Biochemist: The target is a transposase IS200-like domain-containing protein: MSRKPRIEYRGAVYHVMNRGDRGGKTCKDKLDYELFLSAMDEVCERTGWRLHAYVLLPNHFHWLLETPEANLVLGMKWFLGAYSQRFNARHGQRGHVFQGRYKAVVIESDSGAYFETVSTFPVLARA

The starting nanobody is: QVQLVESGGGLVQAGGSLRLSCAASGSIDRIVRAGWYRQAPGKQRELVATINDDGSITYADSVKGRFTISRDNAKNTVYLQMNSLKPEDTAVYYCRHIIQQGDAYFMYWGQGTQVTVSS

Structure prediction before any mutation:
């Protein structure tokens, strides 16, 4: 069966998650976290993305992401590719850093629910 | 968990000064990056200043030379000294930190504090 297309529209808000290939670490040390954060800053500049909240863990990450333009797929391709290249170059390795299909679940984003979601996301995402 | 609470906002005449504080409480191993953002009515939230745990600082061009970010790690408090205020500085100011808790990095926002600069 073909996989379903991603839902993209202007102003969409997502819970995005991906994890390391075969459960491996995506950030092995403090410098990897700095590279990860730097790549997140860059993708936001390139796409107009707004990261409202996030949790970065050694082997996976969670974002509360808003896409003012309908560019989730484009930005995710860039981000996962850019970080993977930098990670592999730093660690002298090749191959996949992330599992192949990231998770992106659309979240209802009316104004009241939005502020509550941002406030509680760090706790909820960790669960 | 972690709470960020801003204080120090208010009404001030152009040319005046204000000092904003952001007190962080809860489970905090390290404030990896501290920052101030602002949002004026009808505009997008924009960066004002950041300070990293290595001491490196970034300012928005519009506030360079007028605003100073600093941190007091003993109190888990971050400050924004705002001098030579202009009416275009009118906004809700939010602190936003990247905080390490154990082996995880979290982003937290404060509730915001209103700054109004009258001409």
């Amino acid at each position: 069966m073909s996989r379903k297309p991603r839902i993209e529209y202007r102003g969409a808000v997502y819970h995005v998650m991906n994890r390391g290939d075969r459960g491996g670490k995506t950030c092995k040390d403090k410098l990897d976290y700095e590279l990860f954060l730097s790549a997140m800053d860059e993708v936001c500049e390139r796409t107009g993305w707004r990261l409202h909240a996030y949790v970065l863990l050694p082997n996976h990450f969670h974002w509360l992401l808003e896409t003012p333009e309908a560019n989730l797929v484009l930005g995710m391709k860039w981000f996962l590719g850019a970080y993977s290249q930098r990670f592999n170059a730093r660690h002298g390795q090749r191959g996949h850093v992330f599992q192949g299909r990231y998770k992106a679940v659309v979240i209802e984003s009316d104004s009241g629910a939005y502020f509550e979601t941002v406030s509680t996301f760090p706790v909820l995402a960790r669960a | 968990q972690v709470q960020l609470v801003e204080s120090g906002g208010g009404l001030v005449q152009a040319g005046g000064s204000l000092r904003l504080s952001c007190a962080a409480s809860g489970s905090i191993d390290r404030i990896v990056r501290a920052g101030w953002y602002r949002q004026a009515p009808g505009k997008q939230r924009e960066l004002v200043a950041t300070i990293n745990d290595d001491g490196s600082i970034t300012y928005a061009d519009s506030v360079k030379g007028r605003f100073t970010i600093s941190r007091d790690n003993a109190k888990n408090t971050v400050y924004l000294q705002m001098n030579s205020l202009k009416p275009e500085d009118t906004a809700v100011y939010y602190c936003r930190h990247i905080i390490q808790q154990g082996d995880a990095y979290f982003m937290y926002w404060g509730q915001g504090t209103q700054v109004t600069v009258s001409s």

Structural biologist: All structures and binding outcomes here are computed predictions, not measurements.

Biochemist: Numbering sequentially along each chain, round one changes the nanobody's Val32 to Tyr and Phe106 to Leu. By your estimate, is binding strengthened, weakened or preserved?

Structural biologist: Val32, in CDR1, has no steady contact, while Phe106, in CDR3, lies against target Val55, Pro122 and Arg126. Strengthened, by this estimate, so this becomes our reference for further mutations. Tyr32 reaches target Lys30, Glu34 and Leu37, and Leu106 keeps target Val55 and Pro122. The added ring may explain the gain, though the mutations aren't separated.

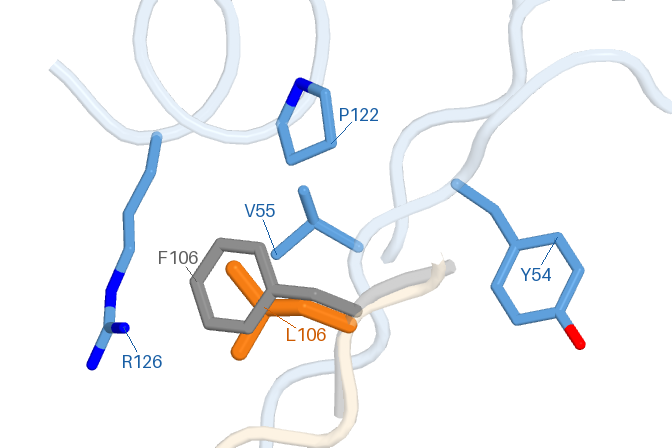
Phe106 to Leu, with the old side chain gray, the new one orange, and target Tyr54, Val55, Pro122 and Arg126 blue. Only one of the repeated predictions is pictured each time, with dashes for its possible hydrogen bonds; the text follows the consensus of the predictions, so the two can differ.

Biochemist: Predict how Arg96 to Phe with Tyr105 to Asp, both in CDR3, affects complex formation.

Structural biologist: Arg96 grazes target Tyr54. Tyr105 rests on target Tyr33 and Leu56, with a backbone hydrogen bond to the latter. Complex formation is predicted to be strongly disfavoured. No reliable pose emerges, but a charge plausibly suits that hydrophobic patch poorly.

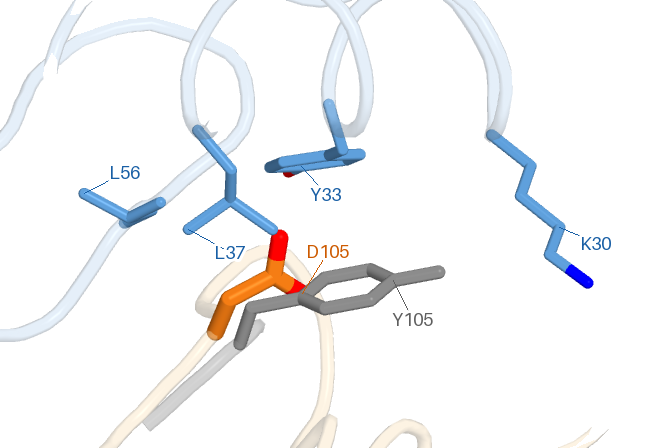
Tyr105 to Asp, overlaid on the reference pose, with target Lys30, Tyr33, Leu37 and Leu56.

Biochemist: Is Arg30 to Gly with Asp53 to Lys a gain, a loss or neutral for binding?

Structural biologist: Arg30, in CDR1, sits near the like-charged target Lys30, which forms a salt bridge with Asp53 in CDR2. A large predicted loss. Gly30 makes no steady contact, Lys53 puts a positive charge beside the target lysine, and binder Tyr32 loses touch with it. Turning attraction into repulsion probably contributes.

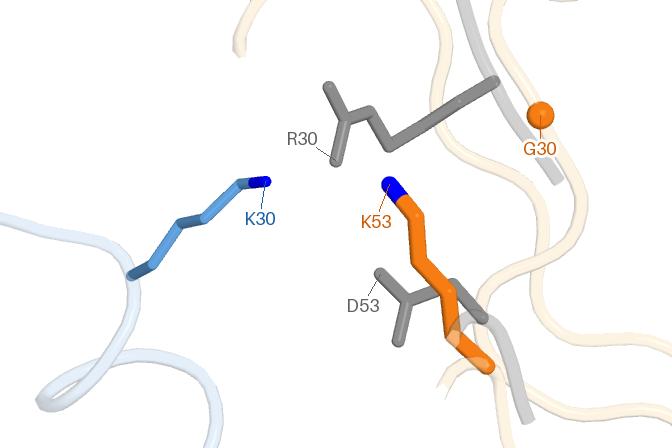
Arg30 to Gly and Asp53 to Lys, with target Lys30.

Biochemist: What's your estimate for Tyr105 to Gly with Tyr108 to Phe?

Structural biologist: Tyr105 contacts target Tyr33 and Leu56, and Tyr108, also in CDR3, meets target Pro122. Binding weakens greatly, by this estimate, and the pose is uncertain. Glycine removes a ring and loosens a hydrogen-bonded backbone, which I suspect matters more than the hydroxyl lost at 108.

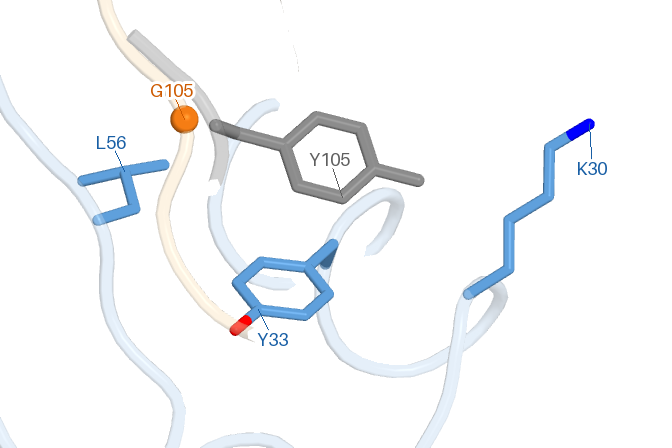
Tyr105 to Gly, overlaid on the reference pose, with target Lys30, Tyr33 and Leu56.

Biochemist: How should Asp29 to Ser with Tyr32 to Ser affect complex formation?

Structural biologist: Asp29, in CDR1, has no steady partner, whereas Tyr32 covers target Lys30, Glu34 and Leu37. The complex is predicted to be disfavoured. Neither serine holds a contact, suggesting that position 32 needs size to reach that helix.

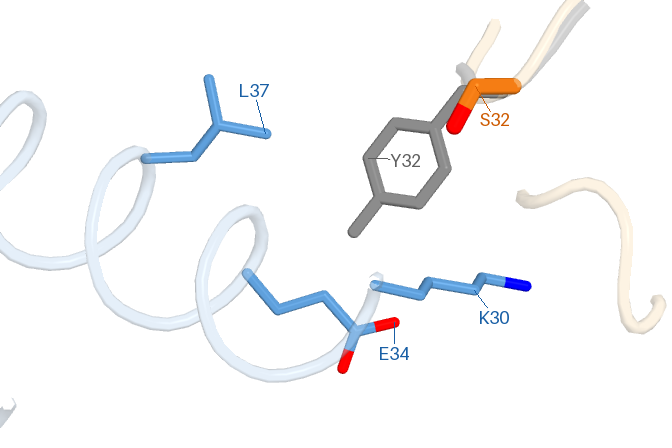
Tyr32 to Ser, with target Lys30, Glu34 and Leu37.

Biochemist: How would you label Arg33 to Val with Leu106 to Gly?

Structural biologist: Arg33, in CDR1, only brushes target Asp41, and Leu106 sits on target Val55 and Pro122. A large predicted loss. Val33 has no lasting contact, and Gly106 merely skims target Tyr54 and Val55. Lost hydrophobic packing is a likely cause.

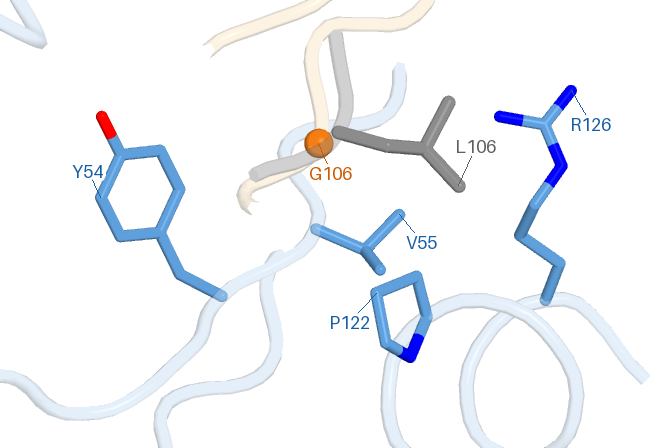
Leu106 to Gly, with target Tyr54, Val55, Pro122 and Arg126.

Biochemist: Would Arg30 to Glu with Arg96 to Leu strengthen, weaken or preserve binding?

Structural biologist: Arg30 is near target Lys30, and Arg96 lightly touches target Tyr54. Weaken, by this estimate. Glu30 gains a salt bridge to that lysine, but binder Tyr32 stops packing against it, binder Met107 loses target His52, and Leu96 has no steady partner. The new charge pair apparently cannot offset those losses.

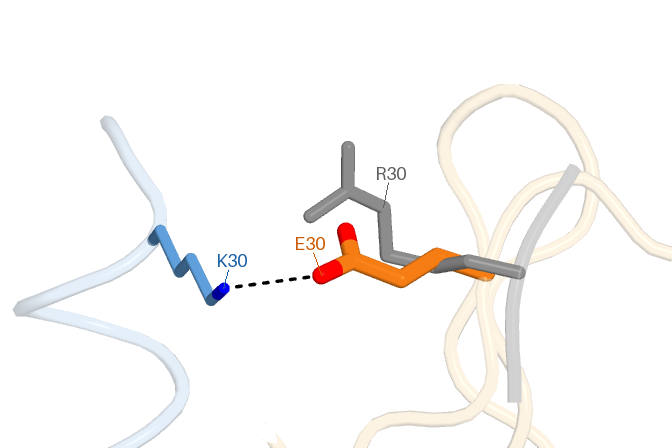
Arg30 to Glu, with target Lys30.

Biochemist: Predict the outcome of Tyr32 to Val with Ile98 to Arg.

Structural biologist: Tyr32 spans target Lys30, Glu34 and Leu37, while Ile98, in CDR3, contacts target Leu37 and Tyr54. Complex formation is predicted to be strongly disfavoured. Arg98 still meets target Leu37 and hydrogen-bonds to target Tyr54, but Val32 falls short of the helix and binder Asp53 loses its salt bridge. Removing the ring and placing charge against leucine could both hurt.

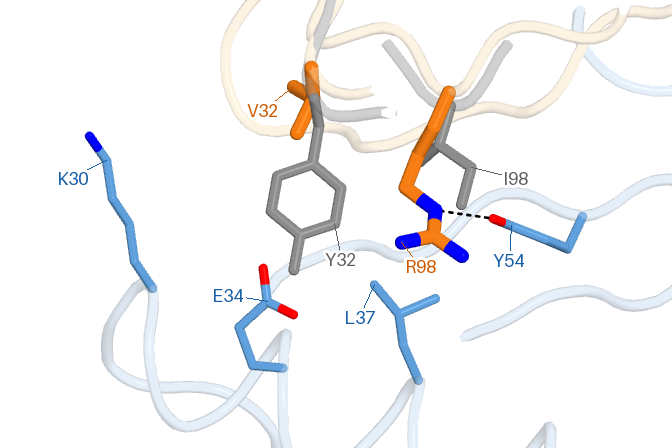
Tyr32 to Val and Ile98 to Arg, with target Lys30, Glu34, Leu37 and Tyr54.

Biochemist: Gain, loss or neutral for Leu106 to Ile with Met107 to Val?

Structural biologist: Leu106 touches target Val55 and Pro122. Met107 lies along the target strand at His52, Ala53 and Tyr54, pairing backbones with that tyrosine. A large predicted loss, without a dependable pose. Valine may be too short to replace methionine, but I have no contacts to confirm it.

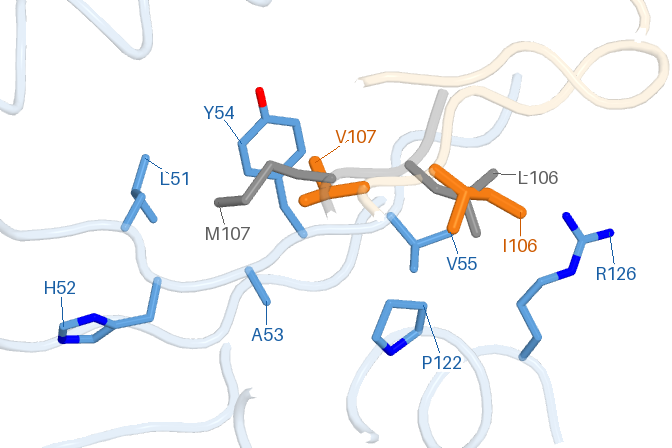
Leu106 to Ile and Met107 to Val, with target His52, Ala53, Tyr54, Val55 and Pro122.

Biochemist: Could you estimate binding for Tyr105 to Phe with Leu106 to Phe?

Structural biologist: Tyr105 meets target Tyr33 and Leu56, and Leu106 meets target Val55 and Pro122. It weakens, by this estimate. Phe105 keeps target Tyr33 and the backbone bond but stops packing against target Leu56. Phe106 adds target Arg126, which loses a hydrogen bond to binder Gln101, and binder Tyr32 loses target Leu37. Perhaps the loops settle less snugly.

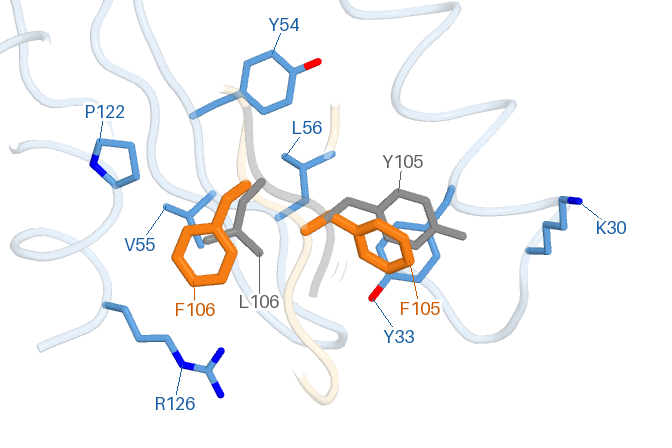
Tyr105 to Phe and Leu106 to Phe, with target Tyr33, Val55, Leu56, Pro122 and Arg126.

Biochemist: What do you predict for Arg33 to Glu with Asp53 to Asn?

Structural biologist: Arg33 grazes target Asp41, and Asp53 pairs with target Lys30. The complex is predicted to be strongly disfavoured, with no trustworthy placement. Glutamate might repel the target aspartate, while neutral asparagine cannot keep the salt bridge.

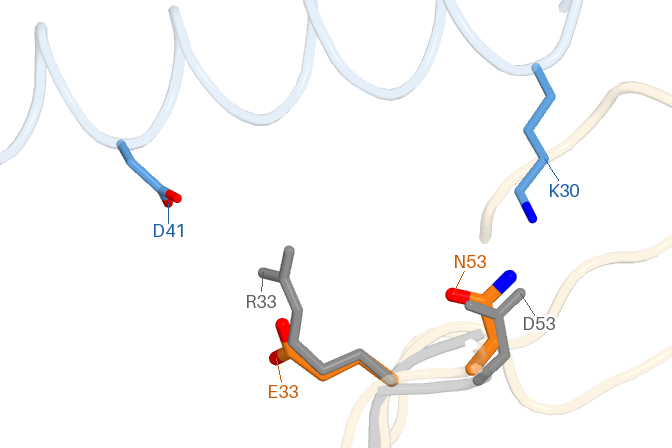
Arg33 to Glu and Asp53 to Asn, overlaid on the reference pose, with target Lys30 and Asp41.

Biochemist: Which label fits Arg30 to Lys with Ile98 to Met?

Structural biologist: Arg30 neighbours target Lys30, and Ile98 rests against target Leu37 and Tyr54. A large predicted loss. Both mutations look conservative, and with the pose unresolved, contacts cannot explain it.

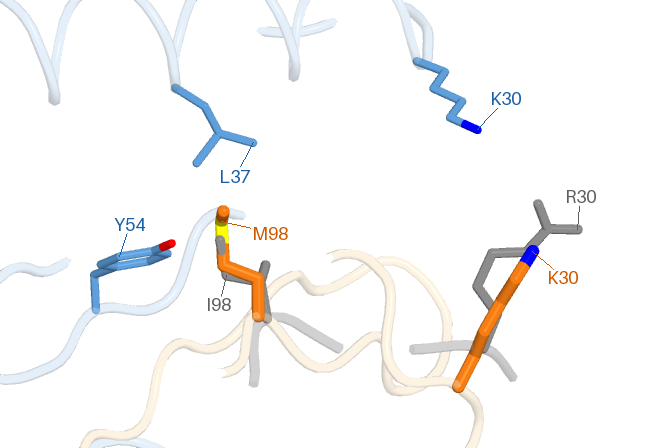
Arg30 to Lys and Ile98 to Met, with target Lys30, Leu37 and Tyr54.

Biochemist: And your estimate for Ile98 to Asn with Tyr108 to Phe?

Structural biologist: Ile98 touches target Leu37 and Tyr54, and Tyr108 touches target Pro122. Binding is estimated to weaken. Phe108 keeps its contact, while Asn98 trades packing for a hydrogen bond to target Tyr54. Binder Tyr32 loses target Lys30 and Leu37, and binder Asp53 loses its salt bridge. Isoleucine may help seat the neighbouring loops.

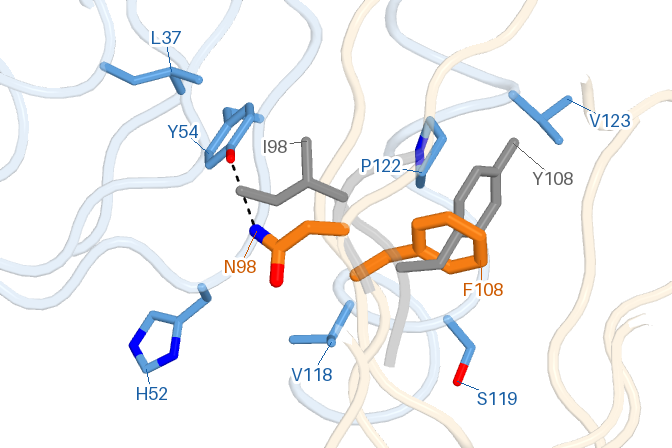
Ile98 to Asn and Tyr108 to Phe, with target Leu37, Tyr54 and Pro122.

Biochemist: Predict complex formation for Asp54 to Glu with Leu106 to Ile.

Structural biologist: Asp54, in CDR2, has no steady contact, and Leu106 lies on target Val55 and Pro122. Complex formation is predicted to be favoured, so both mutations join those from round one in the reference. Glu54 forms a salt bridge with target Lys30, probably through its extra reach. Ile106 keeps both partners and adds target Arg126. Its acceptance here casts suspicion on Met107 to Val in the earlier pairing.

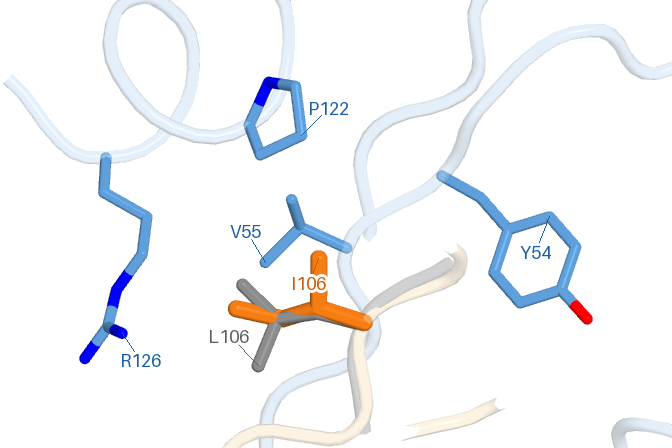
Leu106 to Ile, with target Tyr54, Val55, Pro122 and Arg126.

Biochemist: Label Gln101 to Tyr with Tyr105 to Trp as gain, loss or neutral.

Structural biologist: In this reference, Gln101 in CDR3 brushes target Arg126, while Tyr105 contacts target Tyr33 and bonds to the backbone of target Leu56. A predicted gain, and both mutations enter the reference. Tyr101 remains a glancing contact. Trp105 keeps the old interactions and adds target Lys30 and Leu37, so its broader ring is the likelier contributor.

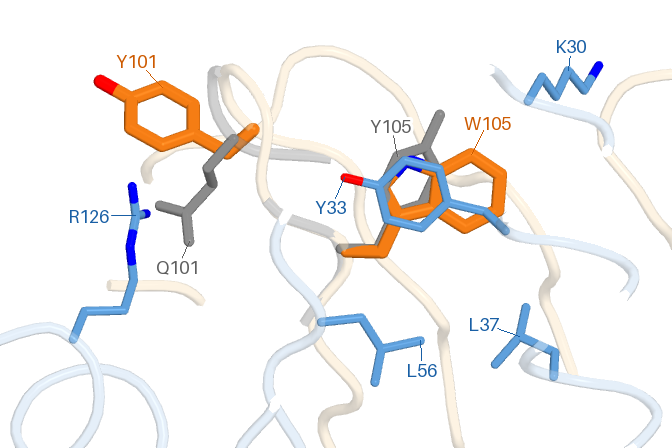
Gln101 to Tyr and Tyr105 to Trp, with target Lys30, Tyr33, Leu37, Leu56 and Arg126.

Biochemist: Does Trp105 to Tyr with Ile106 to Trp strengthen, weaken or preserve binding?

Structural biologist: Trp105 covers target Lys30, Tyr33 and Leu37, and Ile106 sits on target Val55 and Pro122. It weakens greatly, by this estimate. Of those helix contacts, Tyr105 keeps only Tyr33, and binder Tyr32 also loses target Leu37. Trp106 adds target Phe121, but bulk there seemingly cannot replace coverage of the helix.

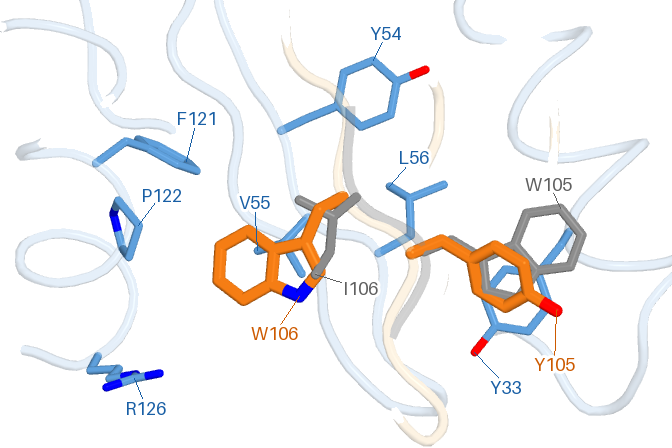
Trp105 to Tyr and Ile106 to Trp, with target Tyr33, Val55, Leu56, Phe121 and Pro122.

Biochemist: Predict the outcome of Tyr32 to Asp with Trp105 to Leu.

Structural biologist: Both rings contact target Lys30 and Leu37. Tyr32 also hydrogen-bonds to target Glu34, and Trp105 touches target Tyr33. Complex formation is predicted to be strongly disfavoured. Asp32 has no steady contact, Leu105 keeps only target Tyr33 and the backbone bond, and binder Ile98 loses target Leu37. A new salt bridge from binder Arg33 to target Glu34 apparently cannot make up for the missing rings.

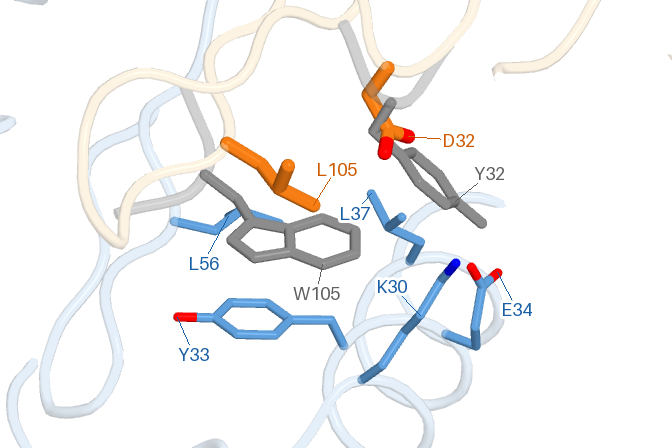
Tyr32 to Asp and Trp105 to Leu, with target Lys30, Tyr33, Glu34, Leu37 and Leu56.

Biochemist: Which design comes out best overall?

Structural biologist: The round fifteen reference, predicted to bind far better than the start. It carries Val32 to Tyr, Asp54 to Glu, Gln101 to Tyr, Tyr105 to Trp and Phe106 to Ile.

Its sequence is: QVQLVESGGGLVQAGGSLRLSCAASGSIDRIYRAGWYRQAPGKQRELVATINDEGSITYADSVKGRFTISRDNAKNTVYLQMNSLKPEDTAVYYCRHIIQYGDAWIMYWGQGTQVTVSS

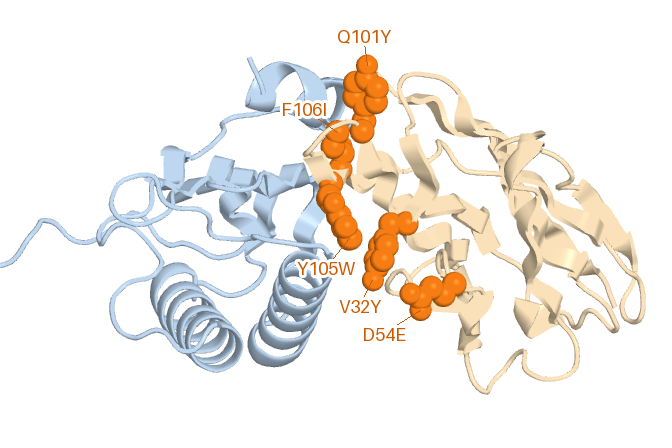
The final complex, with the target pale blue, the binder pale orange, and side chains that differ from the start as orange spheres.

Biochemist: So what does this target want from a binder?

Structural biologist: The predictions favour a CDR3 that pairs with the target's strand, through backbone bonds from Trp105 to target Leu56 and Met107 to target Tyr54. Between them, a medium-sized hydrophobic residue, isoleucine or leucine at 106, suits target Val55 and Pro122. On the helix bearing target Lys30, Tyr33, Glu34 and Leu37, they favour large aromatics, the binder's Tyr32 and Trp105, supported by Ile98. Acidic residues at binder positions 53 and 54 complement target Lys30.

They argue against shrinking binder positions 32, 105 or 107, glycine at 106, replacing Ile98, or removing the negative charge at 53. A new salt bridge or hydrogen bond does not appear to compensate for lost packing. Because every round pairs two mutations, these single-position preferences remain inferences.